User: Which surface does this minibinder cover on its target, a STAS domain-containing protein from Nitrospiria?

Target sequence: MYCEQRVRNGTTILECFGRFDETDTNQFVQTLEQLQGQGIRDIILNLSPVYYLDPKVVNLLIFAQQFIQANAGTISLVSPLSSVRNELIRGNIHNTIPTFESLYDAMHRPHSAYAECSS

Starting binder: DDLEERFLKLVDKIAKKLKEDGSEEVAFSLRFELFRAFAKLILEKPGADEEYIELFEKMDELIDVRAKSSGEDADKKEEELIAEIKEILAKIFQ

The two are predicted to dock like this:
């Protein structure tokens, strides 16, 4: 798996490509550390270009949310209908982390009670 | 065992470093060390999700108590949290 950071309309998007399995865990954590160390609190994790998600790492997303919230941030997911989306549902991610079918939907949702107005 | 020791060292580091410097920068750094330890824990011992969530919540609360509070009440709360954290760790790593 590799990830690219993008900024659209002041929103930071982490675009991930390929397979997300246990060998990608260290890179994923390091990427989040770098973003938050730069002062980026609110992240959209775009999994649309991911074609395989290992069940072993689904819980990593829950802890990523808890870590980001502990540092006064937010995380949302973009995952279109796919085997990856089904794996997220099996891990109960859709009830835990805001999950959208498209990047457009993720960028145009009202912010949570914690989040400030976007630009 | 190396991972259990890493969590125990983190508990000690949280208590000492935040007493010396309770800044947001130190708290942020410690939360990242915590996240790295959890990422490794999830890989090495999958399937103990409720204990892992409880451990995270208690260690994060310990960071908040040491960063945001002082005095006898904070010291008592810290003692309670450390005892709870050690119990959870013993359960995870039996």

Advisor: A helical face with a hydrophobic middle, including the target's Val29, Leu60, Phe63 and Phe67, and a polar rim, including Glu22, Glu33 and Gln66. The binder lays its second and third helices across it. Every structure and binding effect here is computed rather than measured.

User: The binder's Tyr52, in helix 3, rests on the target's Phe63. How does Tyr52 to Glu change affinity?

Advisor: Probably lowers it, so the starting design remains the incumbent, the best so far. Glu52 only grazes Phe63, and a negative charge is likely a poor neighbor for that ring.

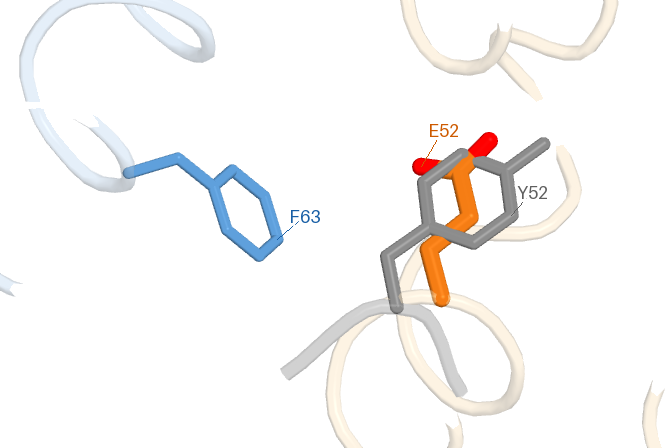
Tyr52 to Glu beside Phe63, with the old side chain gray, the new one orange and target residues blue. Here and below, any dashes link polar atoms that lie close in one sampled model; the discussion ignores those that don't recur across predictions.

User: The binder's Phe38, in helix 2, touches the target's Phe63, while Phe56, in helix 3, meets Phe63, Gln66 and Phe67. Is binding lower or higher after Phe38 to Leu with Phe56 to Ser?

Advisor: Lower, by prediction, so neither is kept. Leu38 shifts to the target's Phe67, and Ser56 keeps Phe63 and hydrogen-bonds to Gln66. Losing both rings may thin the packing, but the effects can't be separated.

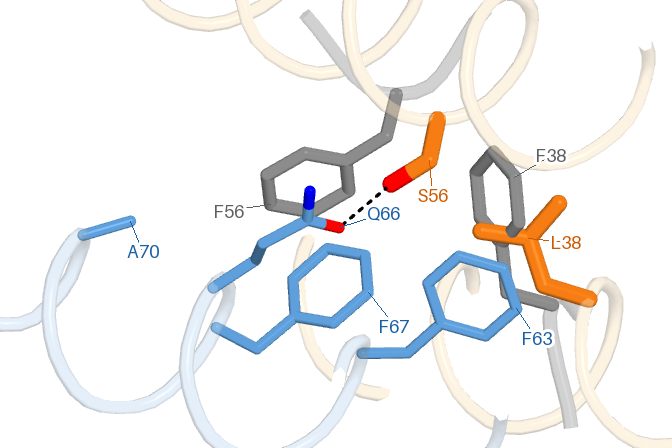
Phe38 to Leu and Phe56 to Ser, with the target's Phe63, Gln66 and Phe67.

User: In binder helix 2, Arg36 touches the target's Val29 and forms a salt bridge with Glu33, and Ile42 meets Asn59 and Phe63. Does Arg36 to Lys with Ile42 to Val enhance binding?

Advisor: Yes, the predicted gain is large, and this becomes the incumbent. Lys36 loses the salt bridge and hardly reaches Val29, while Val42 keeps the same partners. The binder's Phe28 gains the target's Phe67, and its Ile53 gains Ile62. Smaller side chains may let the helices settle better, though neither mutation can be credited alone.

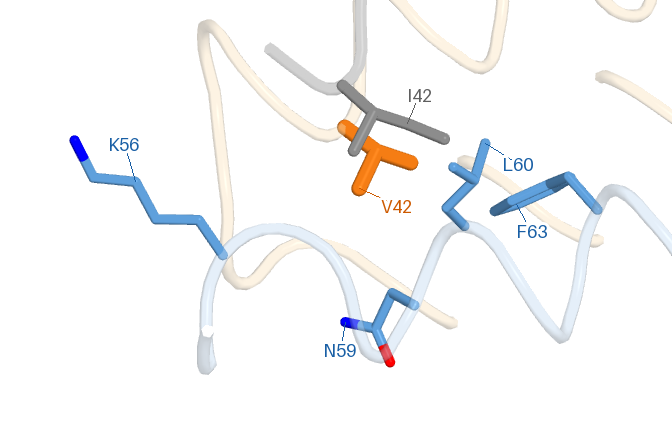
Ile42 to Val among the target's Lys56, Asn59, Leu60 and Phe63.

User: The binder's Phe35, in helix 2, lies against the target's Val29, Leu32, Phe63, Ala64 and Phe67. Its Asp49, in helix 3, hydrogen-bonds to Asn59. Phe35 to Leu with Asp49 to Leu: keep or toss?

Advisor: Keep both; predicted binding improves. Leu35 retains the target's Val29, Phe63 and Phe67, while Leu49 packs against Asn59, Ile62 and Phe63. Trading a charge for a hydrophobic group near Ile62 and Phe63 plausibly helps, but Leu35 may also contribute.

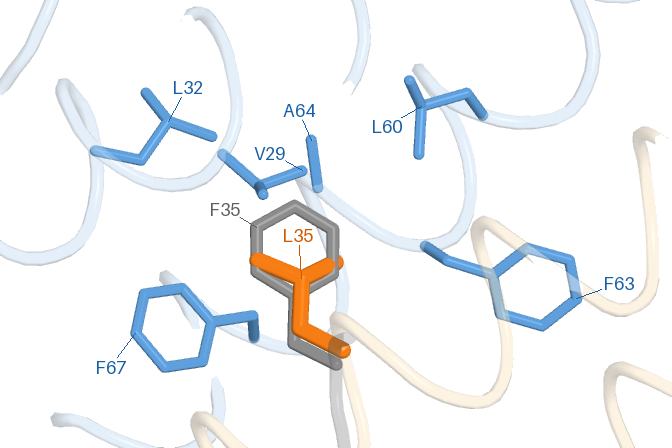
Phe35 to Leu, with the target's Val29, Leu60, Phe63 and Phe67.

User: The binder's Tyr52 still leans on the target's Phe63. Is the Tyr52 to Gln variant a stronger binder than the incumbent?

Advisor: Yes, it is predicted to be stronger and takes over. Gln52 stays against Phe63, and the binder's Ala39 picks up the target's Leu60. Glutamine is shaped like glutamate but neutral, suggesting that charge was the earlier problem, although the surrounding design has also changed.

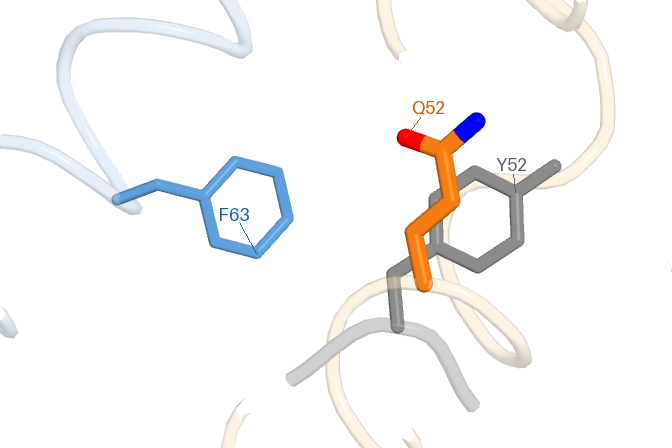
Tyr52 to Gln next to the target's Phe63.

User: In binder helix 2, Phe28 covers the target's Glu33, Gln36, Gly37, Phe67 and Asn71, and Phe32 covers Val29, Gln30, Glu33 and Phe67. How does Phe28 to Ile with Phe32 to Trp change affinity?

Advisor: Probably lowers it, and the incumbent stays. Trp32 adds a hydrogen bond to the target's Gln36, and the binder's Lys36 forms a salt bridge with Glu33, but Ile28 only skims its neighbors. The new polar bonds may not repay the lost ring packing.

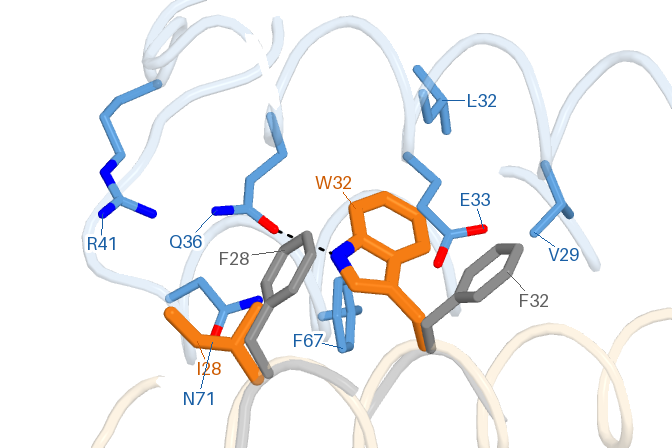
Phe28 to Ile and Phe32 to Trp, with the target's Val29, Glu33, Gln36, Phe67 and Asn71.

User: The binder's Leu35 sits on the target's Val29, Phe63 and Phe67, and Leu43, further along helix 2, on Glu22, Thr25 and Lys56. Is binding lower or higher after Leu35 to Ile with Leu43 to Phe?

Advisor: Lower in the prediction, so both are dropped. Ile35 adds the target's Ala64 and Phe43 adds Asp54 and Val57, while the binder's Leu49 loses Ile62. Extra bulk or different branching may shift the helices, so touching more residues need not help.

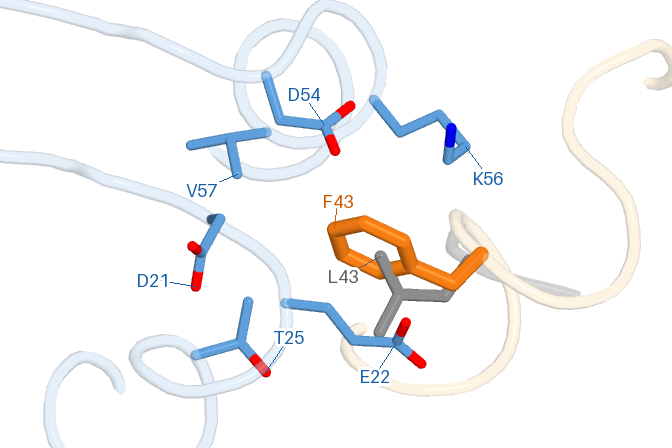
Leu43 to Phe near the target's Glu22, Thr25, Asp54, Lys56 and Val57.

User: The binder's Asp2, in helix 1, has no lasting contact with the target. Does Asp2 to Lys enhance binding?

Advisor: No, predicted binding is about the same, and it isn't adopted. Lys2 also stays clear of the target, which likely explains why reversing the charge matters little.

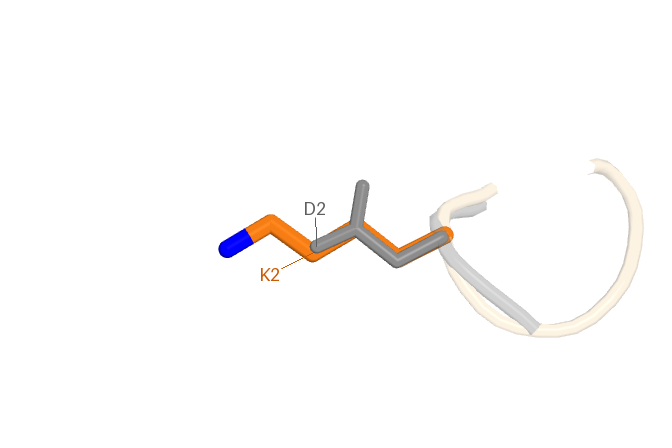
Asp2 to Lys, with no target residue near enough to draw.

User: The binder's Phe28 spans the target's Glu33, Gln36, Gly37, Phe67 and Asn71, and its Leu49 meets Asn59, Ile62 and Phe63. Phe28 to Asp with Leu49 to Val: keep or toss?

Advisor: Toss; predicted binding worsens sharply. The complex can't be modelled reliably, so new contacts are unknown. Aspartate might be repelled by the target's Glu33, and valine may be too short to reach Ile62.

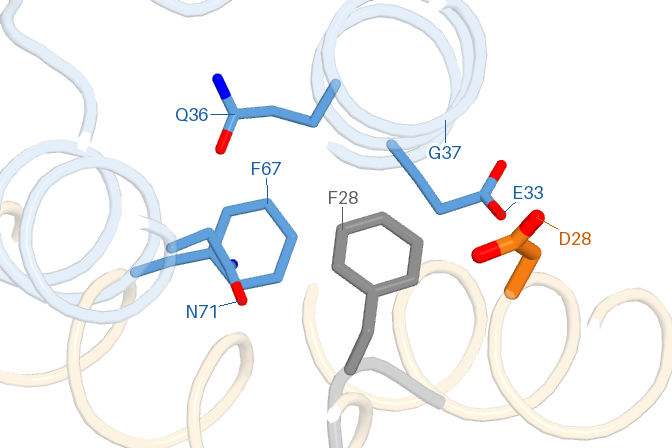
Phe28 to Asp laid onto the earlier pose, with the target's Glu33, Gln36, Phe67 and Asn71.

User: The binder's Ile53, in helix 3, presses on the target's Phe63. Is the Ile53 to Arg variant stronger than the incumbent?

Advisor: No, it is predicted to be far weaker and is discarded. No dependable binding arrangement emerges. This lone mutation suggests that a long, charged side chain can't replace compact hydrophobic packing beside Phe63.

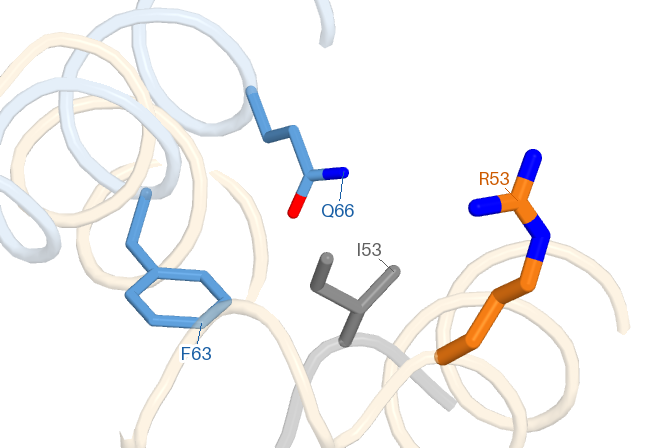
Ile53 to Arg laid onto the earlier pose, beside the target's Phe63 and Gln66.

User: In binder helix 2, Arg31 lies along the target's Phe67 and Ala70, and Phe38 touches Phe63. How does Arg31 to Gln with Phe38 to Gln change affinity?

Advisor: Probably lowers it greatly, so the incumbent holds. The binder's placement becomes uncertain. Both mutations remove a broad, flat group from beside a target ring, and either could be responsible.

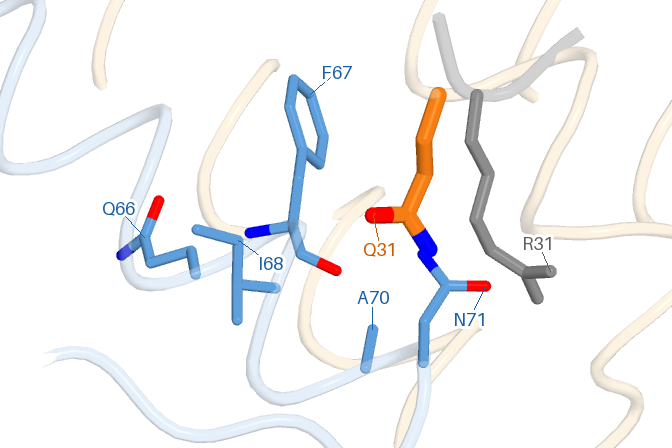
Arg31 to Gln, with the target's Gln66, Phe67, Ala70 and Asn71.

User: In binder helix 3, Phe56 contacts the target's Phe63 and Gln66, and Glu57 just brushes Gln66. Is binding lower or higher after Phe56 to Asp with Glu57 to Lys?

Advisor: Neither; it is predicted to be essentially the same, and the pair isn't carried forward. Asp56 keeps both partners, while Lys57 makes no consistent contact. The ring at 56 seems dispensable here, hinting that Phe38 mattered more in the second round, though the backgrounds differ.

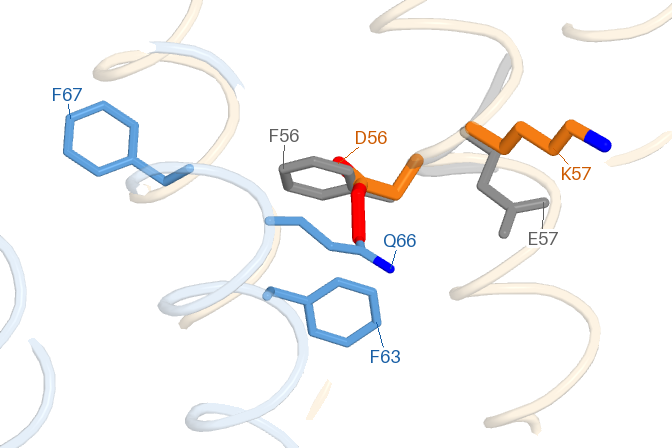
Phe56 to Asp and Glu57 to Lys, near the target's Phe63, Gln66 and Phe67.

User: The binder's Leu43 meets the target's Glu22, Thr25 and Lys56, and its Ile53 meets Phe63. Does Leu43 to Ala with Ile53 to Thr enhance binding?

Advisor: No, it greatly reduces predicted binding and is set aside. There is no trustworthy model of the complex. Both mutations remove hydrophobic surface, which probably loosens the fit.

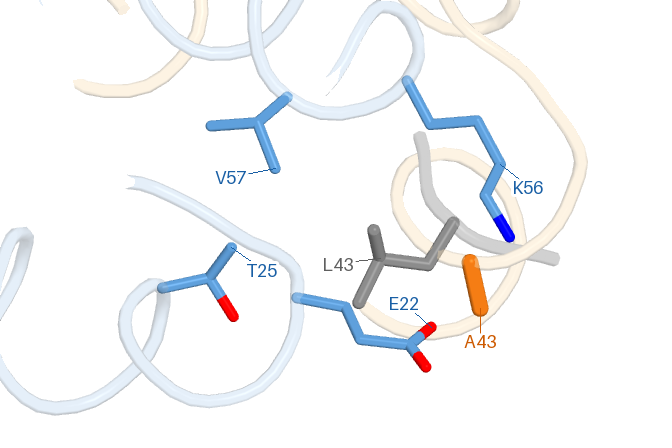
Leu43 to Ala laid onto the earlier pose, with the target's Glu22, Thr25, Lys56 and Val57.

User: In binder helix 2, Arg31 rests on the target's Phe67 and Ala70, and Ala39 on Leu60. Arg31 to Gly with Ala39 to Met: keep or toss?

Advisor: Toss; predicted binding is much worse. Gly31 scarcely reaches Phe67, while Met39 keeps Leu60 and extends to the target's Thr25, Asn26 and Val29. Glycine gives up packing and may weaken the helix, and methionine may crowd a close approach.

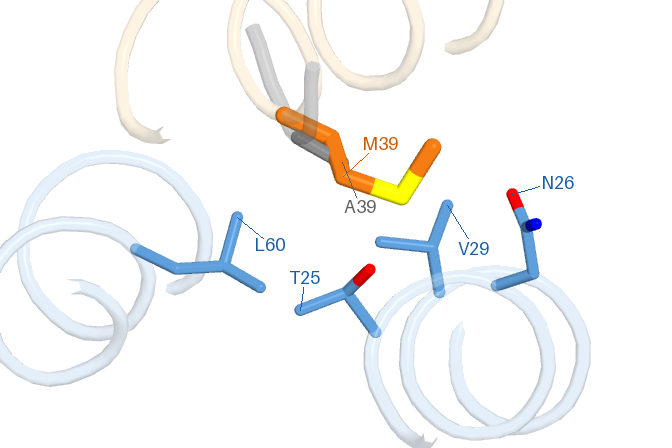
Ala39 to Met among the target's Thr25, Asn26, Val29 and Leu60.

User: With Arg31 on the target's Phe67 and Ala70, and the binder's Val42 on Asn59, Leu60 and Phe63, is Arg31 to Lys with Val42 to Asn stronger than the incumbent?

Advisor: No, far weaker by prediction, so it is dropped. The model leaves the contacts unresolved. Lysine keeps the charge but lacks arginine's flat tip, and asparagine brings polar atoms to a largely hydrophobic spot. Either could be costly.

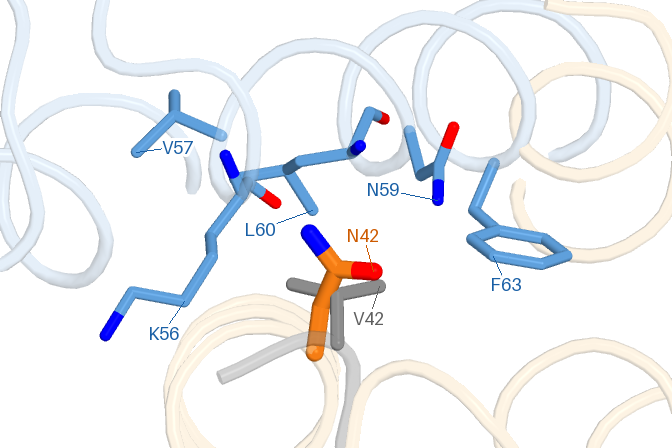
Val42 to Asn laid onto the earlier pose, with the target's Asn59, Leu60 and Phe63.

User: The binder's Ala48, in a loop, makes no regular contact with the target. How does Ala48 to Lys change affinity?

Advisor: Probably leaves it unchanged, and the incumbent stays. Lys48 doesn't engage the target either, and presumably faces solvent.

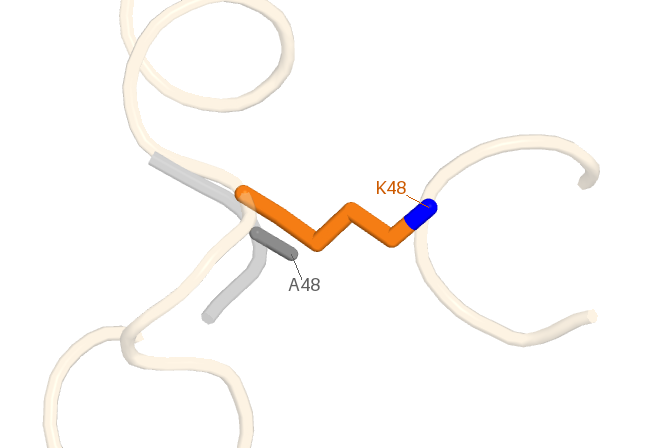
Ala48 to Lys, with no target residue close enough to show.

User: Which design is best overall?

Advisor: The one from the fifth round, carrying Phe35 to Leu, Arg36 to Lys, Ile42 to Val, Asp49 to Leu and Tyr52 to Gln. It is predicted to bind far better than the start, with a confidently modelled interface.

Final binder: DDLEERFLKLVDKIAKKLKEDGSEEVAFSLRFELLKAFAKLVLEKPGALEEQIELFEKMDELIDVRAKSSGEDADKKEEELIAEIKEILAKIFQ

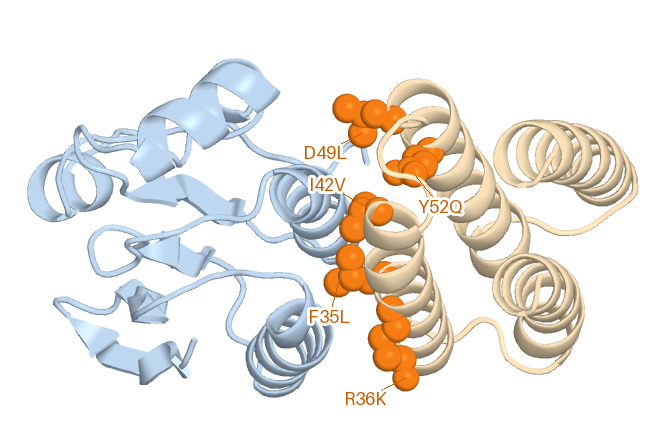
The final complex, with the target pale blue, the binder pale orange and side chains that differ from the start as orange spheres.

User: What does this target want from a binder?

Advisor: The predictions favor closely fitted, mostly hydrophobic cover for the target's Phe63 and Phe67. On the binder, that means aliphatic Leu35, Val42, Leu49 and Ile53, aromatic Phe38 and neutral Gln52 around Phe63, with aromatic Phe28 and Phe32 and the long Arg31 over Phe67. Small Ala39 and medium-sized Leu43 complete the interface. Most of these preferences come from paired mutations, so they are tentative individually.

The predictions disfavor glutamate at 52 and arginine at 53, as well as combinations that enlarge 39 or 43, replace Phe28 or Arg31, or put polar groups at 38 or 42. A salt bridge to the target's Glu33 appears optional, and binder positions 2, 48, 56 and 57 tolerate the charged residues tried there.